# Designing a minibinder against 5-carboxymethyl-2-hydroxymuconate isomerase

The target is 5-carboxymethyl-2-hydroxymuconate isomerase from Alphaproteobacteria.

Target sequence: MPHVIVEYSANLEDTLDVSGLIDDVHRCAIDSKVADIAAIRTRAERRSNARVGDGNPANAFVHVTARLRIGRSEEIRTALAEALLAVIDKRMTRAFEKHPTAITVEIEEIDNITARKNTVRSAAGRAA

Starting binder: SLEKLEKKLKKFAKKLGLKKAVLMPVELDGKPILIVVPRRFKNKKNSEKKFKKESKKDIKKIIKFFKKNGVDLKKVDLYIRIIEKDQ

The predicted pose of the binder on its target:
Amino acid sequence: MPHVIVEYSANLEDTLDVSGLIDDVHRCAIDSKVADIAAIRTRAERRSNARVGDGNPANAFVHVTARLRIGRSEEIRTALAEALLAVIDKRMTRAFEKHPTAITVEIEEIDNITARKNTVRSAAGRAA
Amino acid sequence: SLEKLEKKLKKFAKKLGLKKAVLMPVELDGKPILIVVPRRFKNKKNSEKKFKKESKKDIKKIIKFFKKNGVDLKKVDLYIRIIEKDQ
Repeated sequence: MPHVIVEYSANLEDTLDVSGLIDDVHRCAIDSKVADIAAIRTRAERRSNARVGDGNPANAFVHVTARLRIGRSEEIRTALAEALLAVIDKRMTRAFEKHPTAITVEIEEIDNITARKNTVRSAAGRAA
Repeated sequence: SLEKLEKKLKKFAKKLGLKKAVLMPVELDGKPILIVVPRRFKNKKNSEKKFKKESKKDIKKIIKFFKKNGVDLKKVDLYIRIIEKDQ
């Protein structure tokens, strides 16, 4: 567990390299050392039904939620949020030319009481 | 080493009245970015304008700190954001 979830408005699909953004966001989560690489799961969700600001159809958004287990300091969570924001901003150069775009990042904490996980396993079924 | 650099950064930032400085390296397109997010606790008497002025001065000092400590800014990007924190 971390779950890193990218949401973006569908009107970005022609100018935003979503696959590249996923790679960059995933690398950022790895580099942050907030968890073992095997625990990090990154994905993007296209949102076809969105309203941003005054509702102009050209308005767009990109939002990243990084869901972590509790236990990381506020300083580490802040640095991760800023790193994710920097990564997203760099990918948005072409999109900004056509779209007023809201970019946000949130770090969400889950306590250890209800969260359960299984470690990534090889196809051969060997335990790490 | 990054660990030694972070310790020096924390000491340097504390002299500027900045606390909880963290150094997080991130690689993007083969180039490292150093993420630096120190905190300034809000002085109830300070305006937003004074905060911005002091932060600009502190950012310049932090950039000089990295140069003095061997960081080649042609090869490494700096991302520095000073966060104003309520107590």

All structures and binding effects described here are predicted by computer rather than measured in a laboratory.

## V22A + R81Y

Binder V22 rests against target E75 and A79, while binder R81 forms a salt bridge with target E82. What happens when the valine shrinks and the arginine becomes tyrosine?

Result: The mutant ranks worse than the starting design, which remains the baseline. No reliable binding pose emerges. Lost packing or the lost charge pair could be responsible.

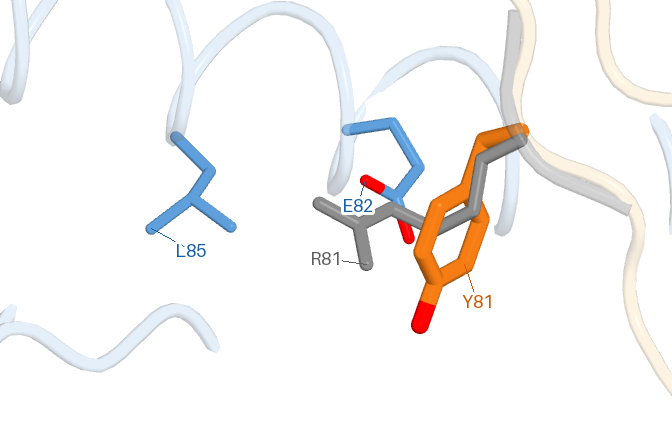
R81Y overlaid on the earlier pose, with the old side chain gray, the new one orange and target E82 and L85 blue. The close-ups each come from a single predicted structure, whose polar contacts are dashed; only those that persist from model to model count as bonds in the text.

## K20N + Y79K

In a binder loop, K20 pairs with target E75. On strand 4, binder Y79 hydrogen-bonds to target E82 and lies against E82 and A86. How does removing one lysine and adding another play out?

Result: The pair comes out ahead in the prediction and becomes the baseline. N20 only grazes target E75, but K79 makes a salt bridge with E82. Elsewhere, binder V22, V26 and I35 gain packing on target I76, A83 and A79, respectively, while binder E27 loses its backbone hydrogen bond to target D31. The new charge pair may favor a better seating, though neither substitution is tested alone.

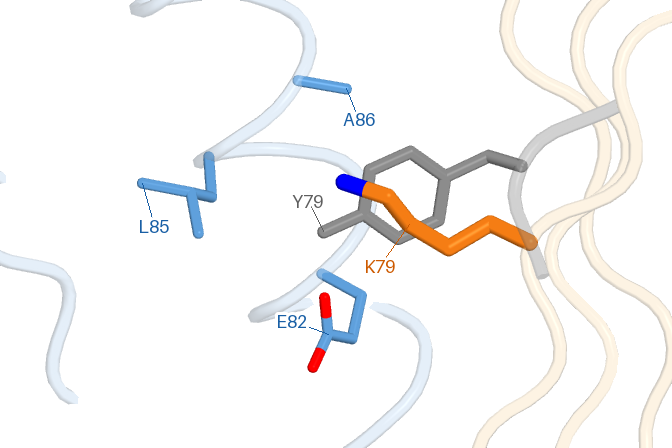
Y79K beside target E82, L85 and A86.

## R39Y

Binder R39, on strand 3, now forms salt bridges with target E74 and E75. What does an uncharged aromatic ring do in its place?

Result: R39Y is expected to enhance affinity and is carried forward. Y39 leans on target E75, which also gains a hydrogen bond from binder N20 and a salt bridge from binder K85. These neighbors may satisfy the glutamate well enough to make a charge at position 39 unnecessary.

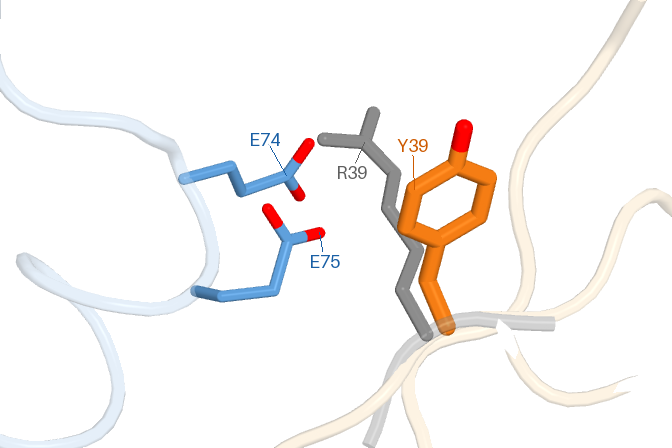
R39Y with target E74 and E75.

## L28V

On strand 1, binder L28 sits against target A86, V87 and K90. Does a shorter hydrophobic side chain make a difference?

Result: The mutant ranks better, so V28 joins the baseline. It touches the same target residues, leaving the gain unexplained by contacts. Valine's general preference for β-strands may contribute.

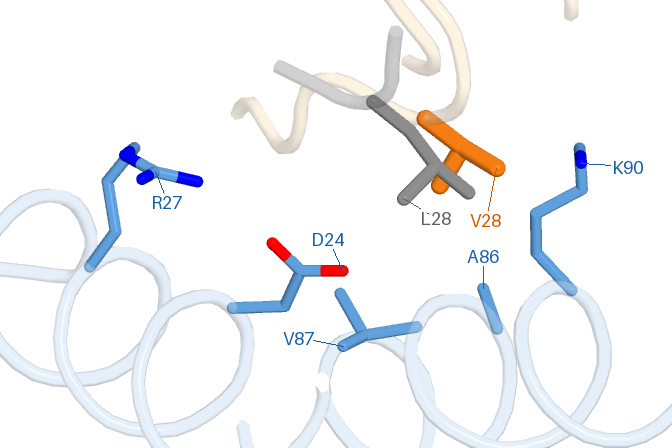
L28V among target D24, R27, A86, V87 and K90.

## P38Y

Binder P38 lies in a loop and has no consistent contact with the target. What follows from putting a tyrosine there?

Result: P38Y underperforms in silico by a wide margin and is dropped. Y38 merely brushes target E75, and binder I83 loses its packing on that glutamate. Proline restricts the backbone, so it may hold the loop in a shape that positions nearby interface residues.

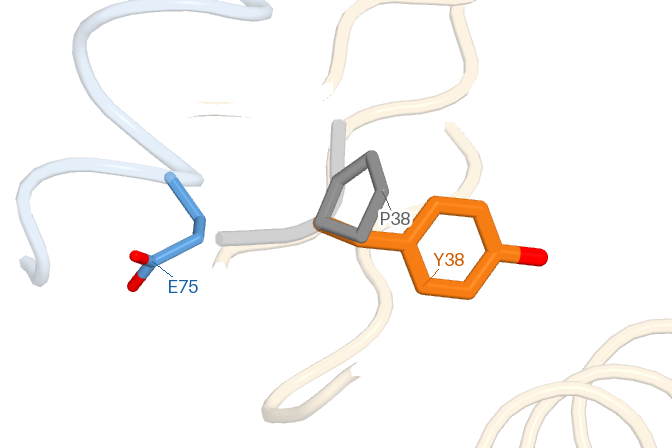
P38Y near target E75.

## D29E + P38Y

Binder loop residue D29 lies against target K90, whereas P38 has no regular partner. How does a longer acid fare alongside the tyrosine?

Result: This mutant ranks far worse than the baseline. E29 reaches target R91 for a salt bridge, Y38 finds no lasting contact, and binder V28 loses target A86. Given its effect alone, P38Y is the likely burden.

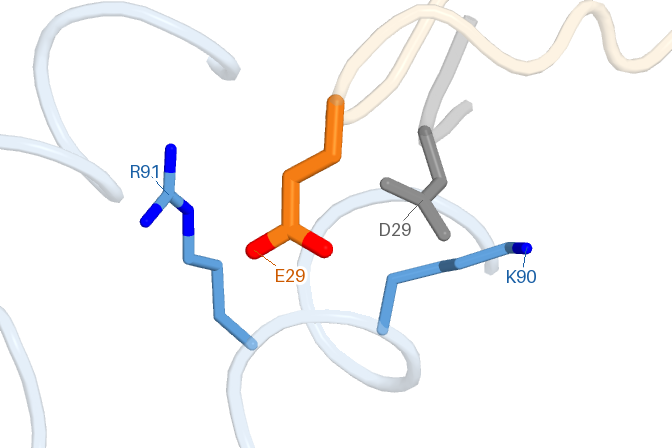
D29E with target K90 and R91.

## I83M

On strand 5, binder I83 nestles against target E74, E75 and T78. How does flexible, unbranched methionine compare?

Result: I83M is inferior by the score, and the baseline stands. M83 keeps the same partners, and binder K85 adds a salt bridge with target E74. These contacts do not account for the decline.

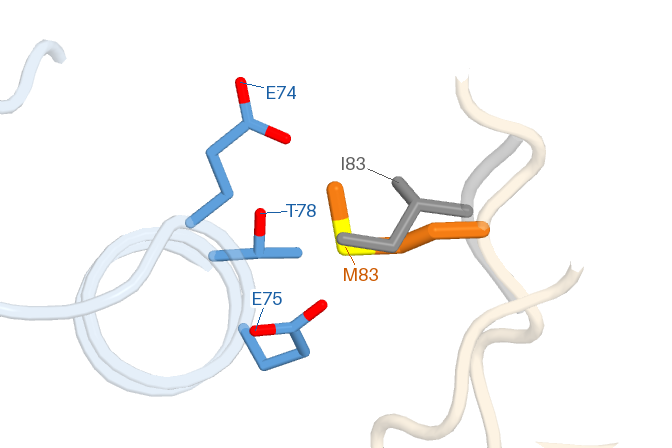
I83M against target E74, E75 and T78.

## K85H

Binder K85, also on strand 5, touches target E74 and pairs with the charge of E75. What if histidine takes over?

Result: The mutant comes out far behind in the prediction and is set aside. H85 hydrogen-bonds to both glutamates, but the salt bridge is gone, and binder V28 and D29 lose target A86 and K90, respectively. A short, mostly neutral histidine probably complements this acidic patch less well than lysine.

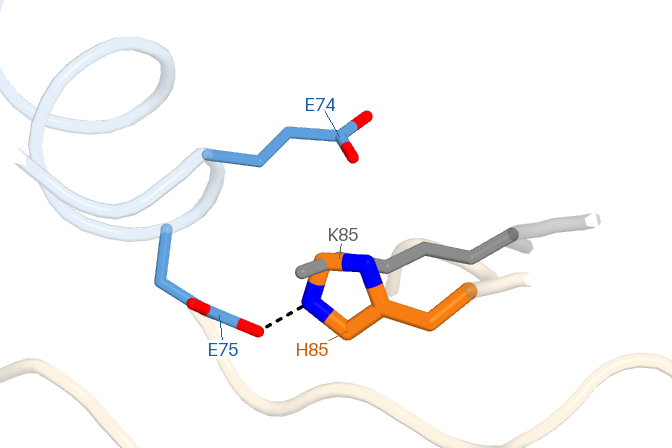
K85H next to target E74 and E75.

## Y39S + I83M

Binder Y39 rests on target E75, and binder I83 on target E74, E75 and T78. What comes of combining a small serine with the methionine?

Result: The mutant ranks about level with the baseline, which is retained. S39 touches and hydrogen-bonds to target E75, while M83 keeps the isoleucine's partners. Since I83M alone falls behind, serine appears to compensate, perhaps through that hydrogen bond.

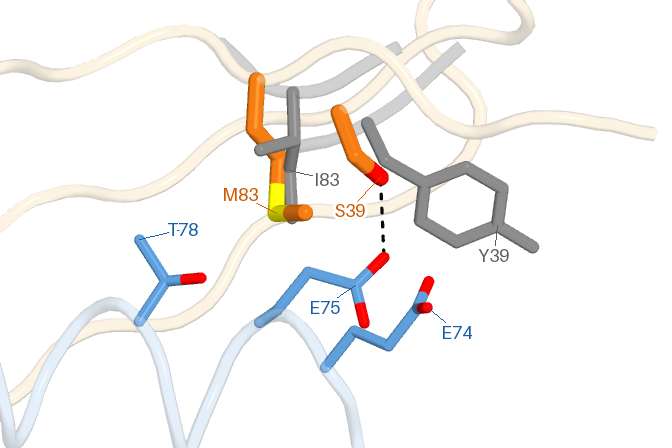
Y39S + I83M with target E74, E75 and T78.

## P32L + L34A

Neither P32 nor L34, on binder strand 2, contacts the target consistently. Does replacing the proline and trimming the leucine matter?

Result: Predicted affinity is essentially unchanged, and the baseline stays. The new side chains also make no regular contact, which may explain the tolerance. Binder V28 loses target A86 here too, so that loss alone need not be costly.

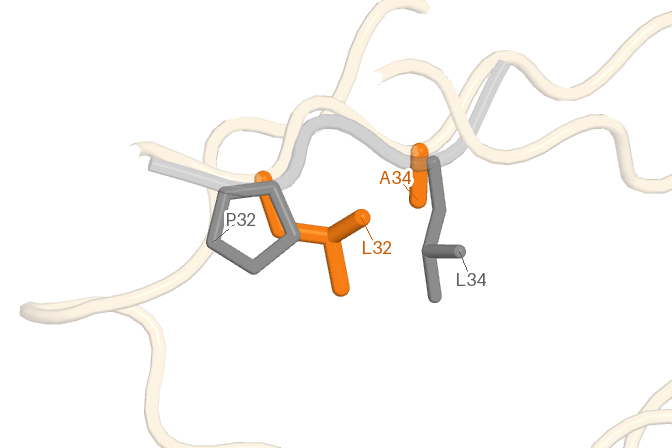
P32L + L34A, with no target residue near enough to draw.

## V22Y + I83H

Binder V22 now fits against target E75 and I76, while binder I83 meets target E74, E75 and T78. How are polar rings received at these positions?

Result: The mutant is far inferior by the score and is discarded. It cannot be placed reliably on the target, so its contacts are unknown. Tyrosine may crowd the target helix, although histidine could share the blame.

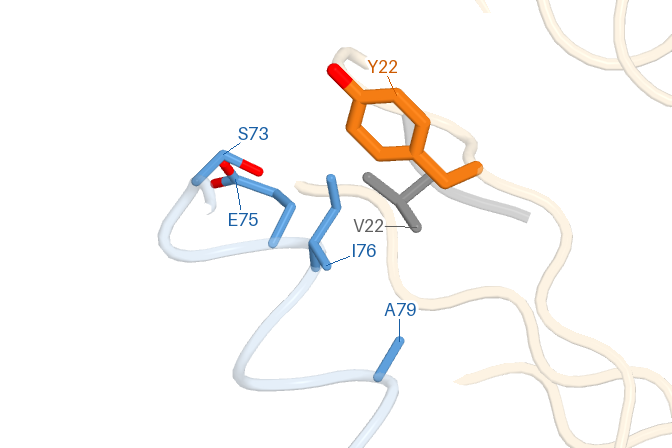
V22Y near target S73, E75, I76 and A79.

## I35R

From strand 2, binder I35 presses on target A79, E82 and A83. What does arginine make of a site with both alanines and a glutamate?

Result: I35R is expected to reduce affinity sharply, so isoleucine stays. The prediction yields no dependable complex. A long, charged side chain is probably hard to bury against the alanines, even with an acid nearby.

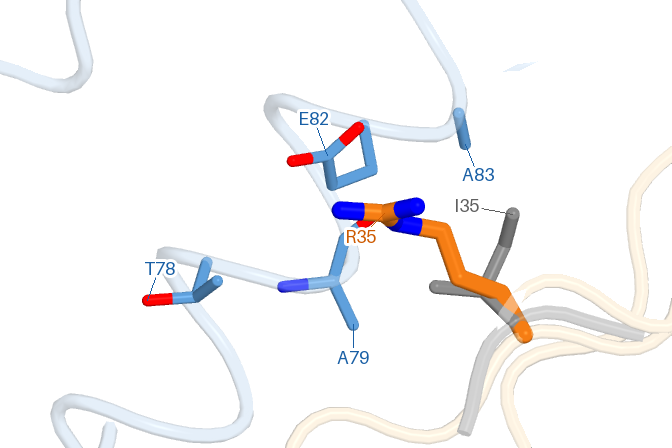
I35R overlaid on the earlier pose, with target T78, A79, E82 and A83.

## N20R + V22K

Binder N20 hydrogen-bonds to target E75, and binder V22 contacts target E75 and I76. What is the effect of two positive charges beside this glutamate?

Result: The pair ranks far worse and is not kept. With no trustworthy pose, the cause is uncertain. Lysine at position 22 may lose more by shedding water and displacing a snug valine than it gains from attraction.

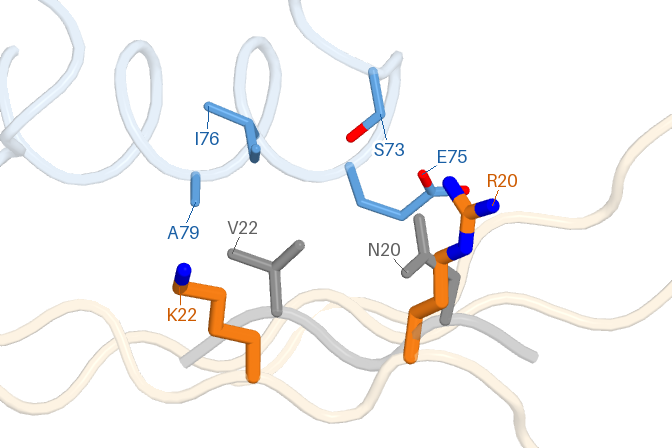
N20R + V22K near target S73, E75, I76 and A79.

## V37N + R81Y

Binder V37, on strand 2, lies against target E75, T78 and A79, and binder R81 pairs with target E82. How do asparagine and tyrosine serve instead?

Result: The baseline holds, as this mutant underperforms badly in silico and has no well-defined pose. Burying a polar amide and removing a salt bridge could both hurt. Both mutants containing R81Y fall behind, but neither isolates it.

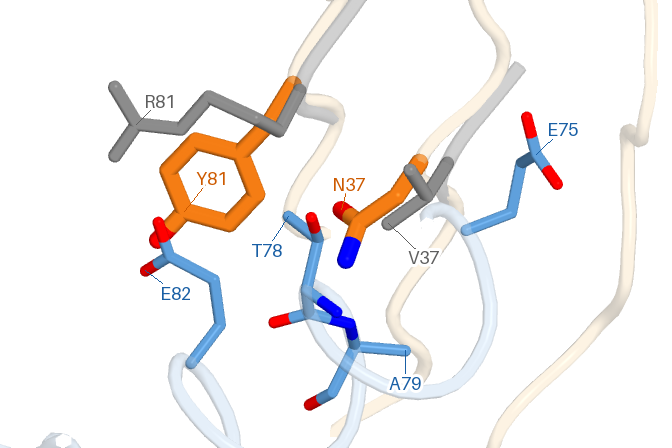
V37N + R81Y overlaid on the earlier pose, with target E75, T78, A79 and E82.

## V22F + I35N

Binder V22 touches target E75 and I76, and binder I35 covers target A79, E82 and A83. What if the first grows and the second turns polar?

Result: The prediction puts this mutant far behind, with no credible bound arrangement, and it is dropped. Phenylalanine may be too bulky, asparagine too polar for the alanine surface, or both.

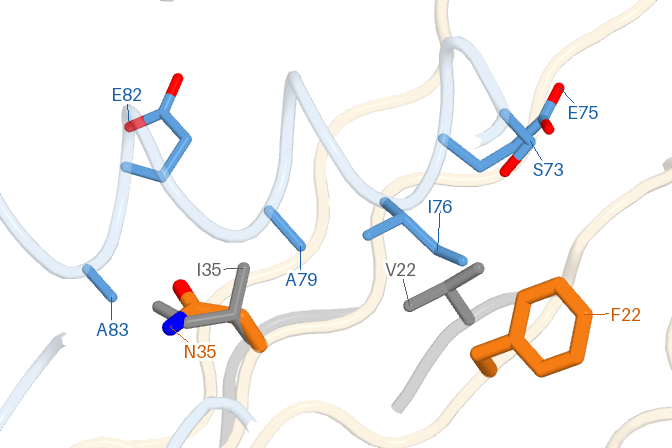
V22F + I35N overlaid on the earlier pose, with target S73, E75, I76, A79, E82 and A83.

## D29E + I83M

Binder D29 touches target K90 without a salt bridge, and binder I83 sits on target E74, E75 and T78. How do these two familiar substitutions behave together?

Result: The combination outperforms the baseline in silico and replaces it. E29 forms a salt bridge with target K90, M83 keeps the same partners, and binder K85 gains a salt bridge with target E74. Because I83M alone ranks worse, D29E appears to make the difference, plausibly because glutamate's extra carbon brings its charge within reach of the lysine. Whether it needs the methionine is untested.

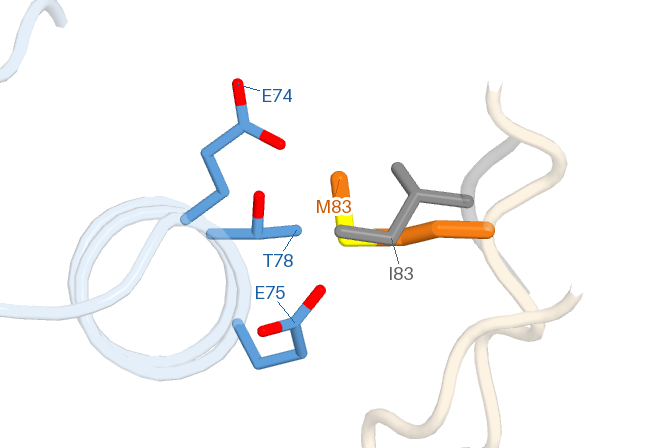
I83M beside target E74, E75 and T78.

## P38Y + Y39S

In the new baseline, binder P38 skims target E75 and binder Y39 rests on it. What happens when the tyrosine moves back one position and serine fills its place?

Result: The mutant ranks far worse and is left behind. S39 hydrogen-bonds to target E75, Y38 hardly reaches it, and binder V28 loses target A86. Serine is tolerated in an earlier mutant, so replacing the proline is again the likely cause.

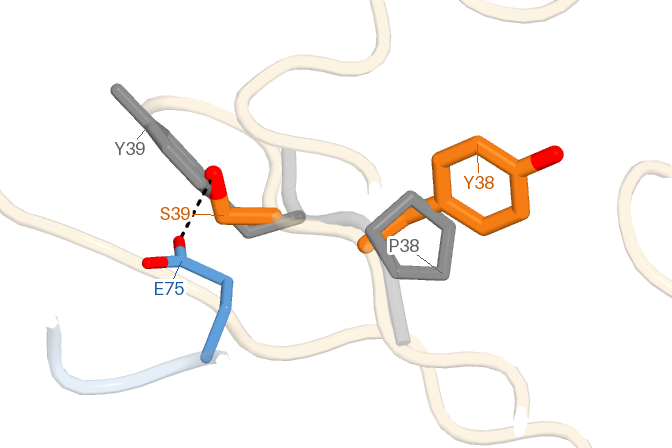
P38Y + Y39S near target E75.

## V22A + E27R

On binder strand 1, V22 contacts target E75 and I76, while E27 only grazes target V87. What do a smaller side chain and a reversed charge bring?

Result: They are expected to reduce affinity greatly, and the baseline is unchanged. A22 and R27 keep their predecessors' partners, so the contacts offer no clear explanation. Alanine may fill the space less fully, but the charge reversal could also matter.

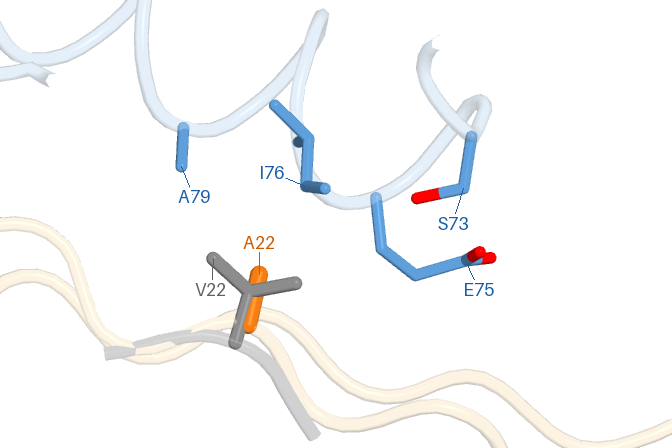
V22A with target S73, E75, I76 and A79.

## The final design and what the target wants

The best design carries K20N + L28V + D29E + R39Y + Y79K + I83M. It ranks far better than the start, and its interface is predicted with confidence.

Final binder: SLEKLEKKLKKFAKKLGLKNAVLMPVEVEGKPILIVVPYRFKNKKNSEKKFKKESKKDIKKIIKFFKKNGVDLKKVDLKIRIMEKDQ

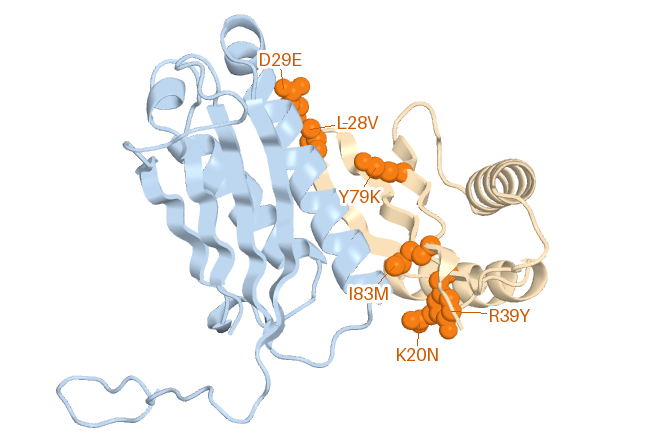
The final complex, with the target pale blue, the binder pale orange and side chains that differ from the start as orange spheres.

The predictions favor a hydrophobic strand surface laid against the target's helices. Binder V22, M24, V26, I35 and V37 cover the area around target I76, A79, L80 and A83. Binder V28 extends it to target A86, V87 and K90, where valine is preferred over leucine.

Around that center, they favor complementary charges: binder K79 and R81 for target E82, binder K85 for target E74 and E75, and binder E29 for target K90. Uncharged binder N20 and Y39 suit target E75, and serine at 39 is tolerated alongside M83. That methionine covers target E74, E75 and T78 but brings no benefit alone.

The predictions argue against arginine at binder position 35, histidine at 85 and tyrosine in place of P38, even though that proline scarcely meets the target. Mutants that replace V22 or R81, or put asparagine at 35 or 37, also fall behind, although that evidence comes only from paired substitutions.